# A nanobody against reactive intermediate/imine deaminase

The target was reactive intermediate/imine deaminase: MVNVYEHPNISRAMKEPITLDGMKVFGPYTPGVKAGNQFWLSGQISIDQGDDIVSQTKGALAKIDALLDAGGFRKEDICFAQVLLDTIDDYAAMNTVYGAWVEDMEVRPARAAFEAGALPKGALVEIVVQGVQS

The starting nanobody, numbered sequentially, was: QVQLQESGGGLVQAGGSLRLSCAASGSISSILLVGWYRQAPGKLRELVAAIARDGATTYADSVKGRFTISRDNAKNTVYLQMNSLKAEDTAVYYCNALGRRSGLLVDYWGQGTQVTVSS

Predicted structure:
């Protein structure tokens, strides 16, 4: 007789939403999700702050900071960031802002930055982060 | 927090020069990036130039080669040297500082200074 599929106990971190009052959601997603000490934020854009890459990068990072705070995390908990650009020609200007944002971190996030075919709402930049509370 | 005082605006003929100053006071150690924006009537506020704490700079394409942003850390002042001014440079110029307050990014804005370029 083979005893299979018996699990003595499964304790799983439940997924919890991370949201901000007044934040618009453009589709069928949650702005952030946490499970235990881990988090994933939806890509953040900020077209309301201006039509230039500096303003939009500042706005996207500000939303990330606010979501992390609402979820009980800090920017130092970020392990990985993706920076999606409308054009790679904006890479240096985006880095001027992003570099200022991470300047005081002991260990900066791992990062991918690349040109996307198009971004939501005509955004110039979208930033996606995930990480773990240490 | 942070207060920003602009100066140096005024009326100038096309081809002339002006230097704008943005003096920062208050919690200046929290400032990460300083920039100049401008807004003409009926248009969105647009970036002109920005300088990060580490000295990295960026410029709008419309001002490259004519405008220079710089910083004097001893005076906590950021300058915008505007050369070869054109009528389309006419706008209210705003100093902006990106800072951190209680772990969150915040923007601080000056009151603006008018630059008028006559032909």
């Amino acid at each position: 007789m083979v005893n299979v599929y018996e699990h003595p106990n499964i304790s799983r971190a439940m997924k919890e939403p991370i949201t901000l009052d007044g934040m618009k959601v453009f589709g069928p997603y949650t702005p952030g999700v946490k499970a235990g000490n881990q988090f994933w934020l939806s890509g953040q854009i900020s077209i309301d702050q201006g039509d230039d890459i500096v303003s939009q990068t500042k706005g996207a990072l500000a939303k990330i900071d606010a979501l992390l705070d609402a979820g009980g995390f800090r920017k130092e908990d970020i392990c990985f960031a993706q920076v999606l650009l409308d054009t790679i020609d904006d890479y240096a200007a985006m880095n001027t802002v992003y570099g200022a944002w991470v300047e005081d971190m002991e260990v900066r996030p791992a990062r991918a930055a690349f040109e996307a075919g198009a971004l939501p709402k005509g955004a110039l930049v979208e930033i996606v982060v995930q990480g773990v509370q240490s | 927090q942070v207060q920003l005082q602009e100066s140096g605006g005024g009326l100038v003929q096309a081809g002339g020069s002006l230097r704008l100053s943005c003096a920062a006071s208050g919690s200046i150690s929290s400032i990460l990036l300083v920039g100049w924006y401008r807004q003409a009537p009926g248009k969105l506020r647009e970036l002109v130039a920005a300088i990060a704490r580490d000295g990295a700079t960026t410029y709008a394409d419309s001002v490259k080669g004519r405008f220079t942003i710089s910083r004097d850390n001893a005076k906590n002042t950021v300058y915008l040297q505007m050369n070869s001014l054109k009528a389309e440079d006419t706008a209210v110029y705003y100093c902006n500082a990106l800072g951190r307050r209680s772990g969150l990014l915040v923007d601080y804005w000056g009151q603006g200074t008018q630059v008028t370029v006559s032909s």

None of these binders was made or tested, so every structure and binding effect is a prediction.

## CDR3 and the surface around target K58

Step 1 changed the binder's R to K at position 53 in CDR2 and, in CDR3, L to I at 98, G to R at 103 and D to E at 107. R53 had paired with target E103, G103 had grazed target D65, and L98 and D107 had met target K58 through packing and a salt bridge, respectively. The prediction was much weaker binding. No reliable pose emerged to implicate any one mutation.

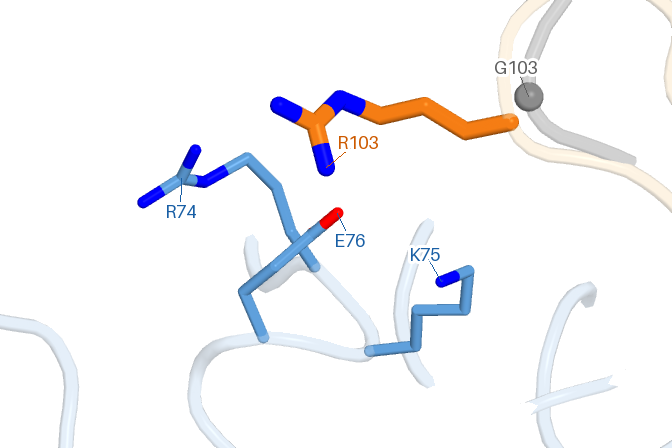
G to R at position 103, overlaid on the earlier pose near target R74, K75 and E76, with the old residue gray, the new orange and the target blue. The close-ups each come from a single predicted structure, whose polar contacts are dashed; the description keeps to bonds found in a majority of the models.

Step 2 changed L to F at position 32 and L to M at 33 in CDR1, plus L to I at 98 and L to R at 105. The CDR1 leucines had made only glancing contacts, while L98 lay against target K58 and L105 against target L61, A62 and W101. The set was computed to be strongly destabilizing for binding. The variant had no dependable pose, perhaps partly because a charge suited that hydrophobic patch poorly.

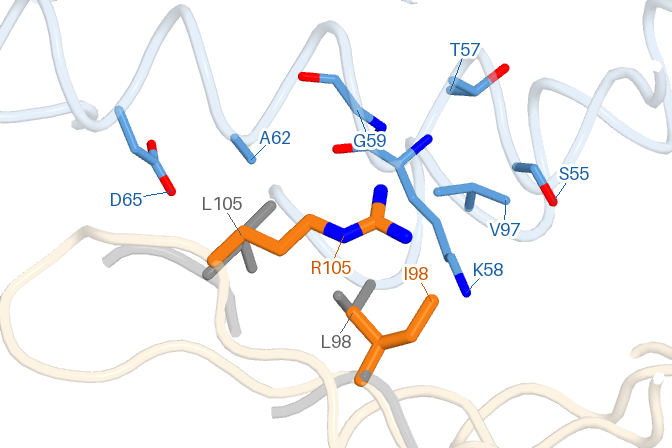
L to R at position 105 and L to I at 98, overlaid on the earlier pose near target K58, A62, D65 and V97.

Step 3 changed only D to E at position 107, the salt-bridge partner of target K58. This binder far outperformed the starting design in predicted binding and became the template for further mutations. The bridge remained, so glutamate's extra methylene probably gave the same charge pair a more comfortable geometry.

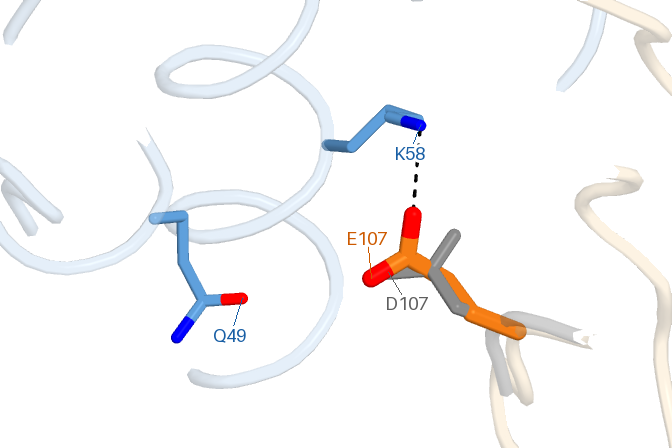
D to E at position 107, with target Q49 and K58.

Step 4 changed L to I at position 32, L to K at 33, R to K at 100 and L to F at 104. In the template, L32 grazed target A100, while L33, R100 and L104 rested on target K58, K75 and D65, respectively. Predicted binding fell sharply. No pose could be trusted, though a lysine at 33 may have been repelled by target K58.

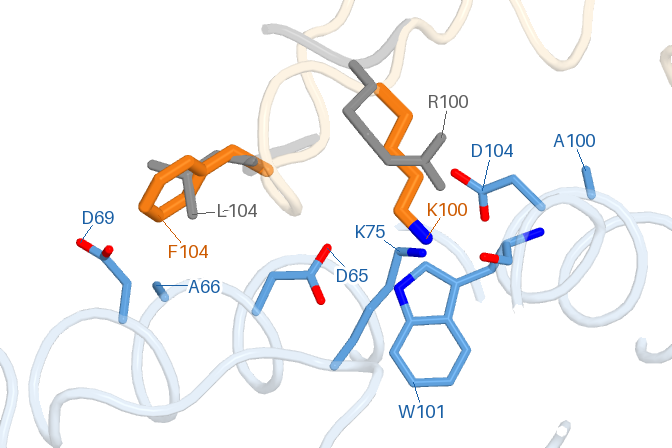
R to K at position 100 and L to F at 104, overlaid on the earlier pose near target D65, D69 and K75.

Step 5 changed D to N at position 54, R to T at 100, L to R at 104 and E to D at 107. D54 had skimmed target E103, R100 had sat by the like-charged target K75, L104 had leaned on target D65, and E107 had bridged to target K58. The computed verdict was a large destabilization. N54 had no stable contact and T100 only brushed target A100, but R104 gained a salt bridge to target D69. D107 kept its bridge, although undoing step 3 probably contributed to the loss.

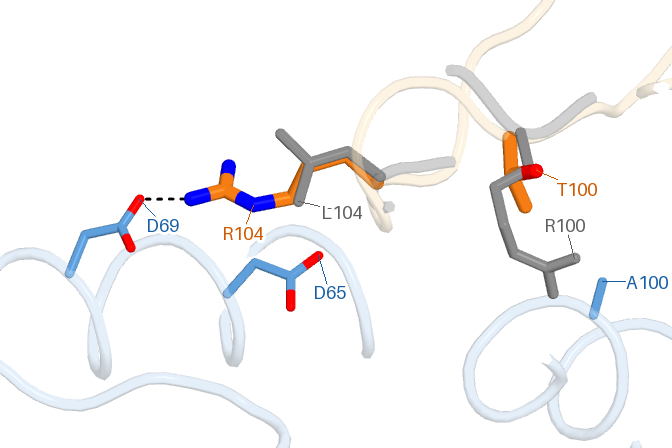
L to R at position 104 and R to T at 100, with the old binder overlaid on the new pose near target D65, D69 and A100.

## CDR1 and CDR2 along the target's A93 to A100 helix

Step 6 changed L to F at position 32, where leucine had just reached target A100. In the model, this binder fell far short of the template. The ring packed against target A100, but neighboring binder L33 came off target K58, suggesting that the bulk was hard to accommodate in this pose.

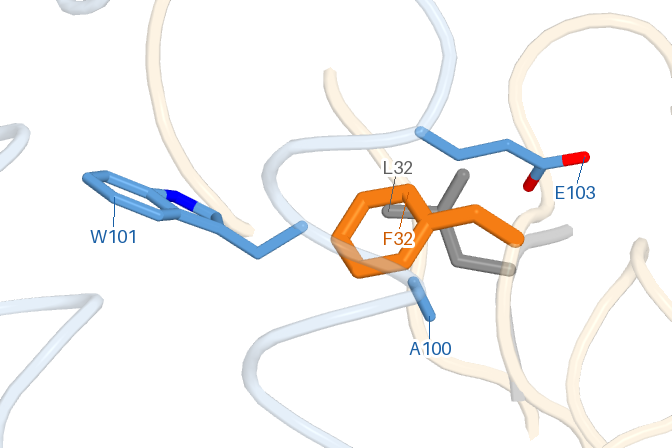
L to F at position 32, with target A100, W101 and E103.

Step 7 changed A to I at position 56, a CDR2 residue in faint contact with target T96. Binding was predicted to drop steeply. Isoleucine packed against that threonine, so the contacts did not explain the loss.

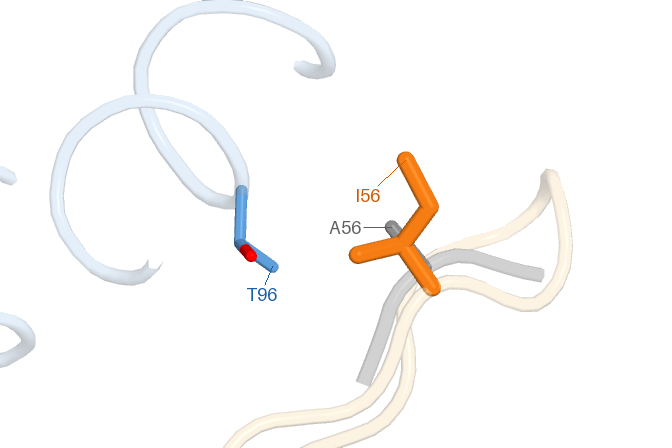
A to I at position 56, with target T96.

Step 8 changed L to W at position 32, T to G at 58, N to P at 96 and G to A at 103. Binder T58 had lain on target A93 and T96, binder N96 had hydrogen-bonded to target K58, and the other two had grazed target A100 and D65. The combination was modelled as severely destabilizing for binding. No convincing pose formed. Glycine removed a packing side chain and proline a hydrogen-bonding one, and either could have mattered.

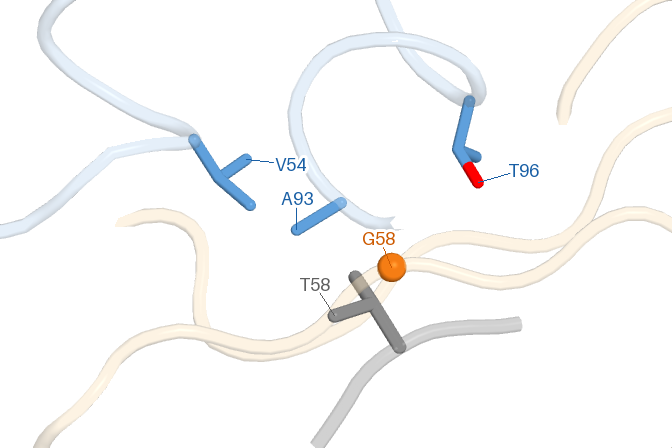
T to G at position 58, with target V54, A93 and T96.

Step 9 changed L to F at position 32, A to I at 56, T to I at 58 and L to R at 104. L32 and A56 had brushed target A100 and T96, T58 had covered target A93 and T96, and L104 had rested on target D65. This binder outperformed the template in predicted binding and replaced it.

The pose shifted. F32 now lay across target T96, V97 and A100, I58 sat on target A93, and I56 only grazed target T96. R104 formed salt bridges with target D65 and D69. Binder L33 moved to target V54, and framework Y37 traded its hydrogen bond with target K58 for one with target D52. Since F32 and I56 had each been unfavorable alone, the shift probably made room for them, though no single mutation could be credited.

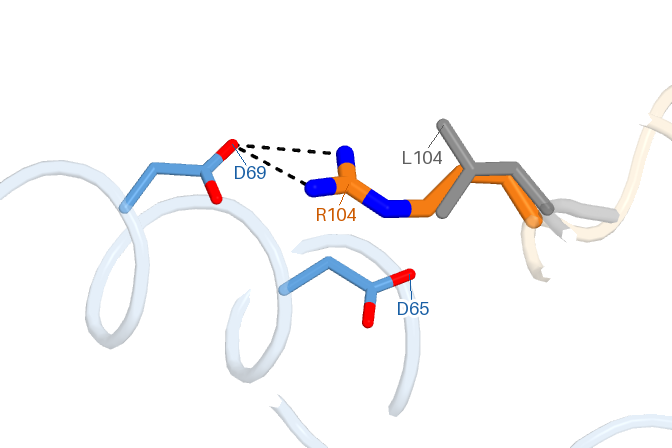
L to R at position 104, with the old binder overlaid on the new pose near target D65 and D69.

## The rim around target E103 and T96

Step 10 changed R to I at position 100. In the shifted pose, this arginine had bridged to target E103 and D104 and hydrogen-bonded to the backbone of target A100. Predicted binding hardly changed, and the template stayed. I100 packed against target A100 while binder L105 moved onto target L61 and V97, perhaps offsetting the lost polar contacts.

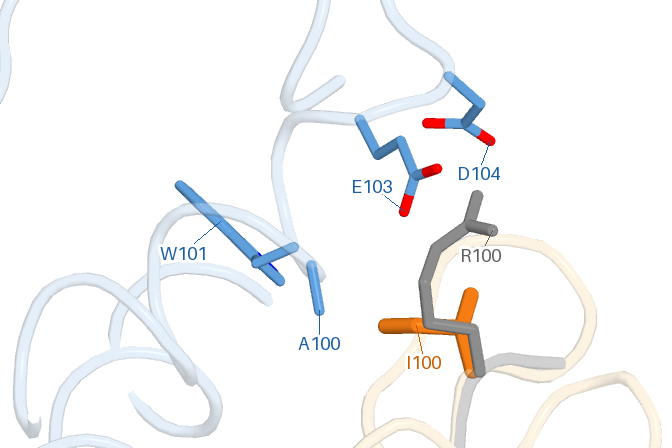
R to I at position 100, with target A100, W101, E103 and D104.

Step 11 changed R to N at position 53, which by then only skimmed target E103. The computed verdict was neutral, and the mutation was not kept. Asparagine found no lasting partner and binder R100 lost its bridge to target E103, suggesting that this glutamate contributed little.

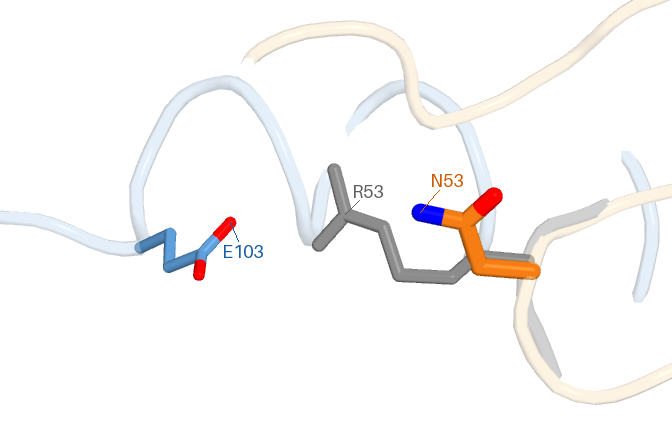
R to N at position 53, with target E103.

Step 12 changed I to V at position 56, trimming a side chain that grazed target T96. This binder matched the template in predicted binding and did not replace it. Valine lightly touched target A92 and T96, so the missing carbon had probably done little in this pose.

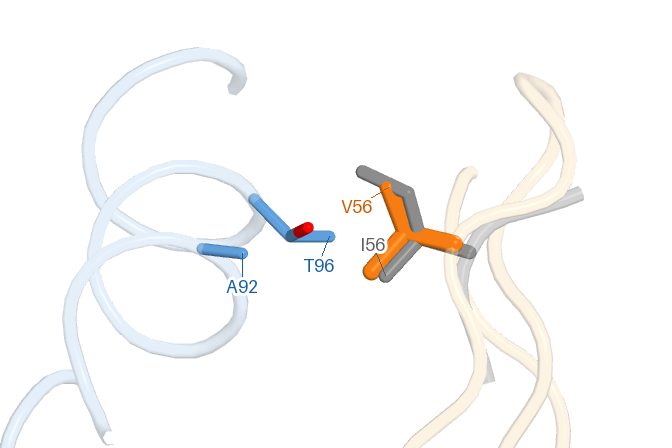
I to V at position 56, with target A92 and T96.

## CDR3 and the target's charged side chains

Step 13 changed L to S at position 33, A to M at 52, R to H at 104 and E to R at 107. L33 had leaned on target V54 and A52 had brushed target T96, while R104 had paired with target D65 and D69, and E107 with target K58. The prediction was greatly reduced binding. In a different pose, S33 and H104 lacked stable contacts, M52 met target D51 and D52, and R107 bridged to target D86 and D90. Reversing the charge opposite target K58 may have helped dislodge the binder.

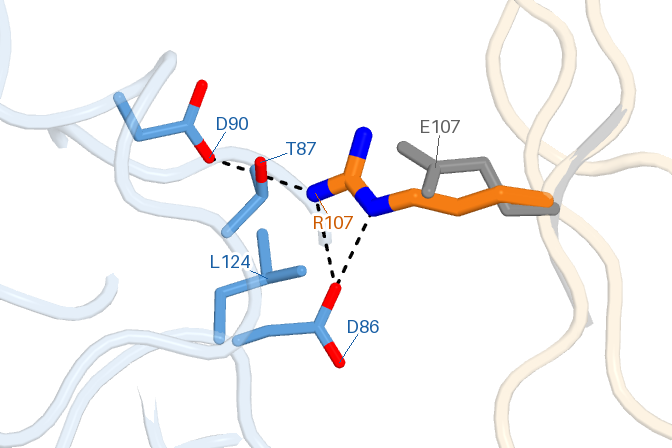
E to R at position 107, with the old binder overlaid on the new pose near target D86, T87 and D90.

Step 14 changed R to L at position 100, where arginine had engaged target A100, E103 and D104. The mutation was modelled as neutral for binding and was not retained. Leucine rested on target D104, and binder L105 again reached target L61. As in step 10, the arginine's salt bridges seemed dispensable, perhaps because water competed for them.

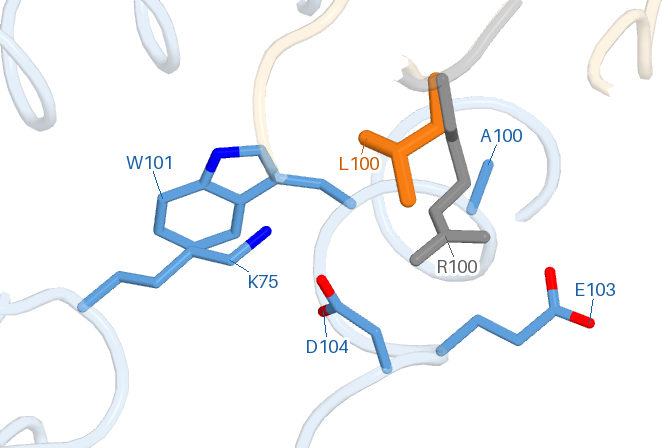
R to L at position 100, with target K75, A100, E103 and D104.

Step 15 changed I to L at position 58, G to A at 103, R to Q at 104 and L to Q at 105. I58 had touched target A93, the G103 backbone had hydrogen-bonded to target K75, R104 had held target D65 and D69, and L105 had nestled against target K58, A100 and W101. This binder fell far below the template in predicted binding. It had no reliable pose, plausibly because the glutamines removed both a charge and a hydrophobic anchor.

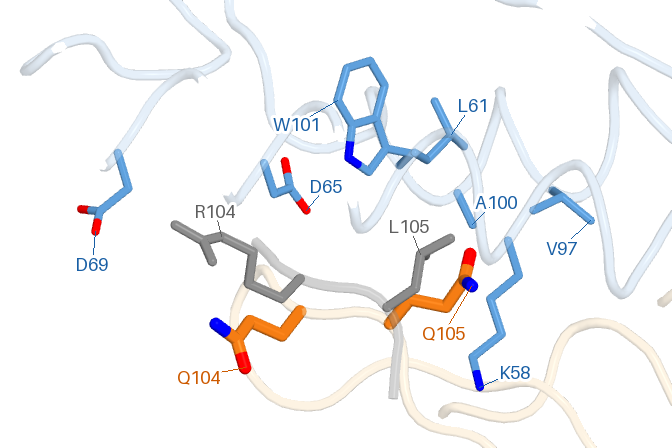
L to Q at position 105 and R to Q at 104, with target K58, D65, D69, A100 and W101.

## The interface as a whole

The best design came from step 9, carried F32, I56, I58, R104 and E107, and was predicted to bind far better than the start: QVQLQESGGGLVQAGGSLRLSCAASGSISSIFLVGWYRQAPGKLRELVAAIARDGITIYADSVKGRFTISRDNAKNTVYLQMNSLKAEDTAVYYCNALGRRSGRLVEYWGQGTQVTVSS

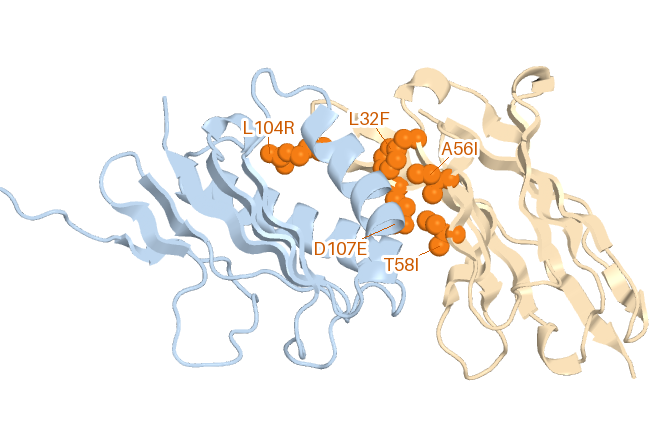
The final complex, with the target pale blue, the binder pale orange and the mutated side chains as orange spheres.

The predictions most clearly favored glutamate over aspartate at binder position 107, facing target K58, with binder L98 and L105 packed around that lysine. As a group, they also favored an aromatic ring at 32 and isoleucine at 58 against the target's A93 to A100 helix, with arginine at 104 opposite target D65 and D69. Binder L33, Y37 and L47 completed the footprint around target D52 to S55. In that pose, position 53 tolerated asparagine, 56 valine, and 100 isoleucine or leucine.

The predictions disfavored adding bulk at 32 or 56 alone. Polar or charged residues at 33 or 105, a positive charge at 107 and replacements for G103 also looked worth avoiding, although each was tried only alongside other mutations.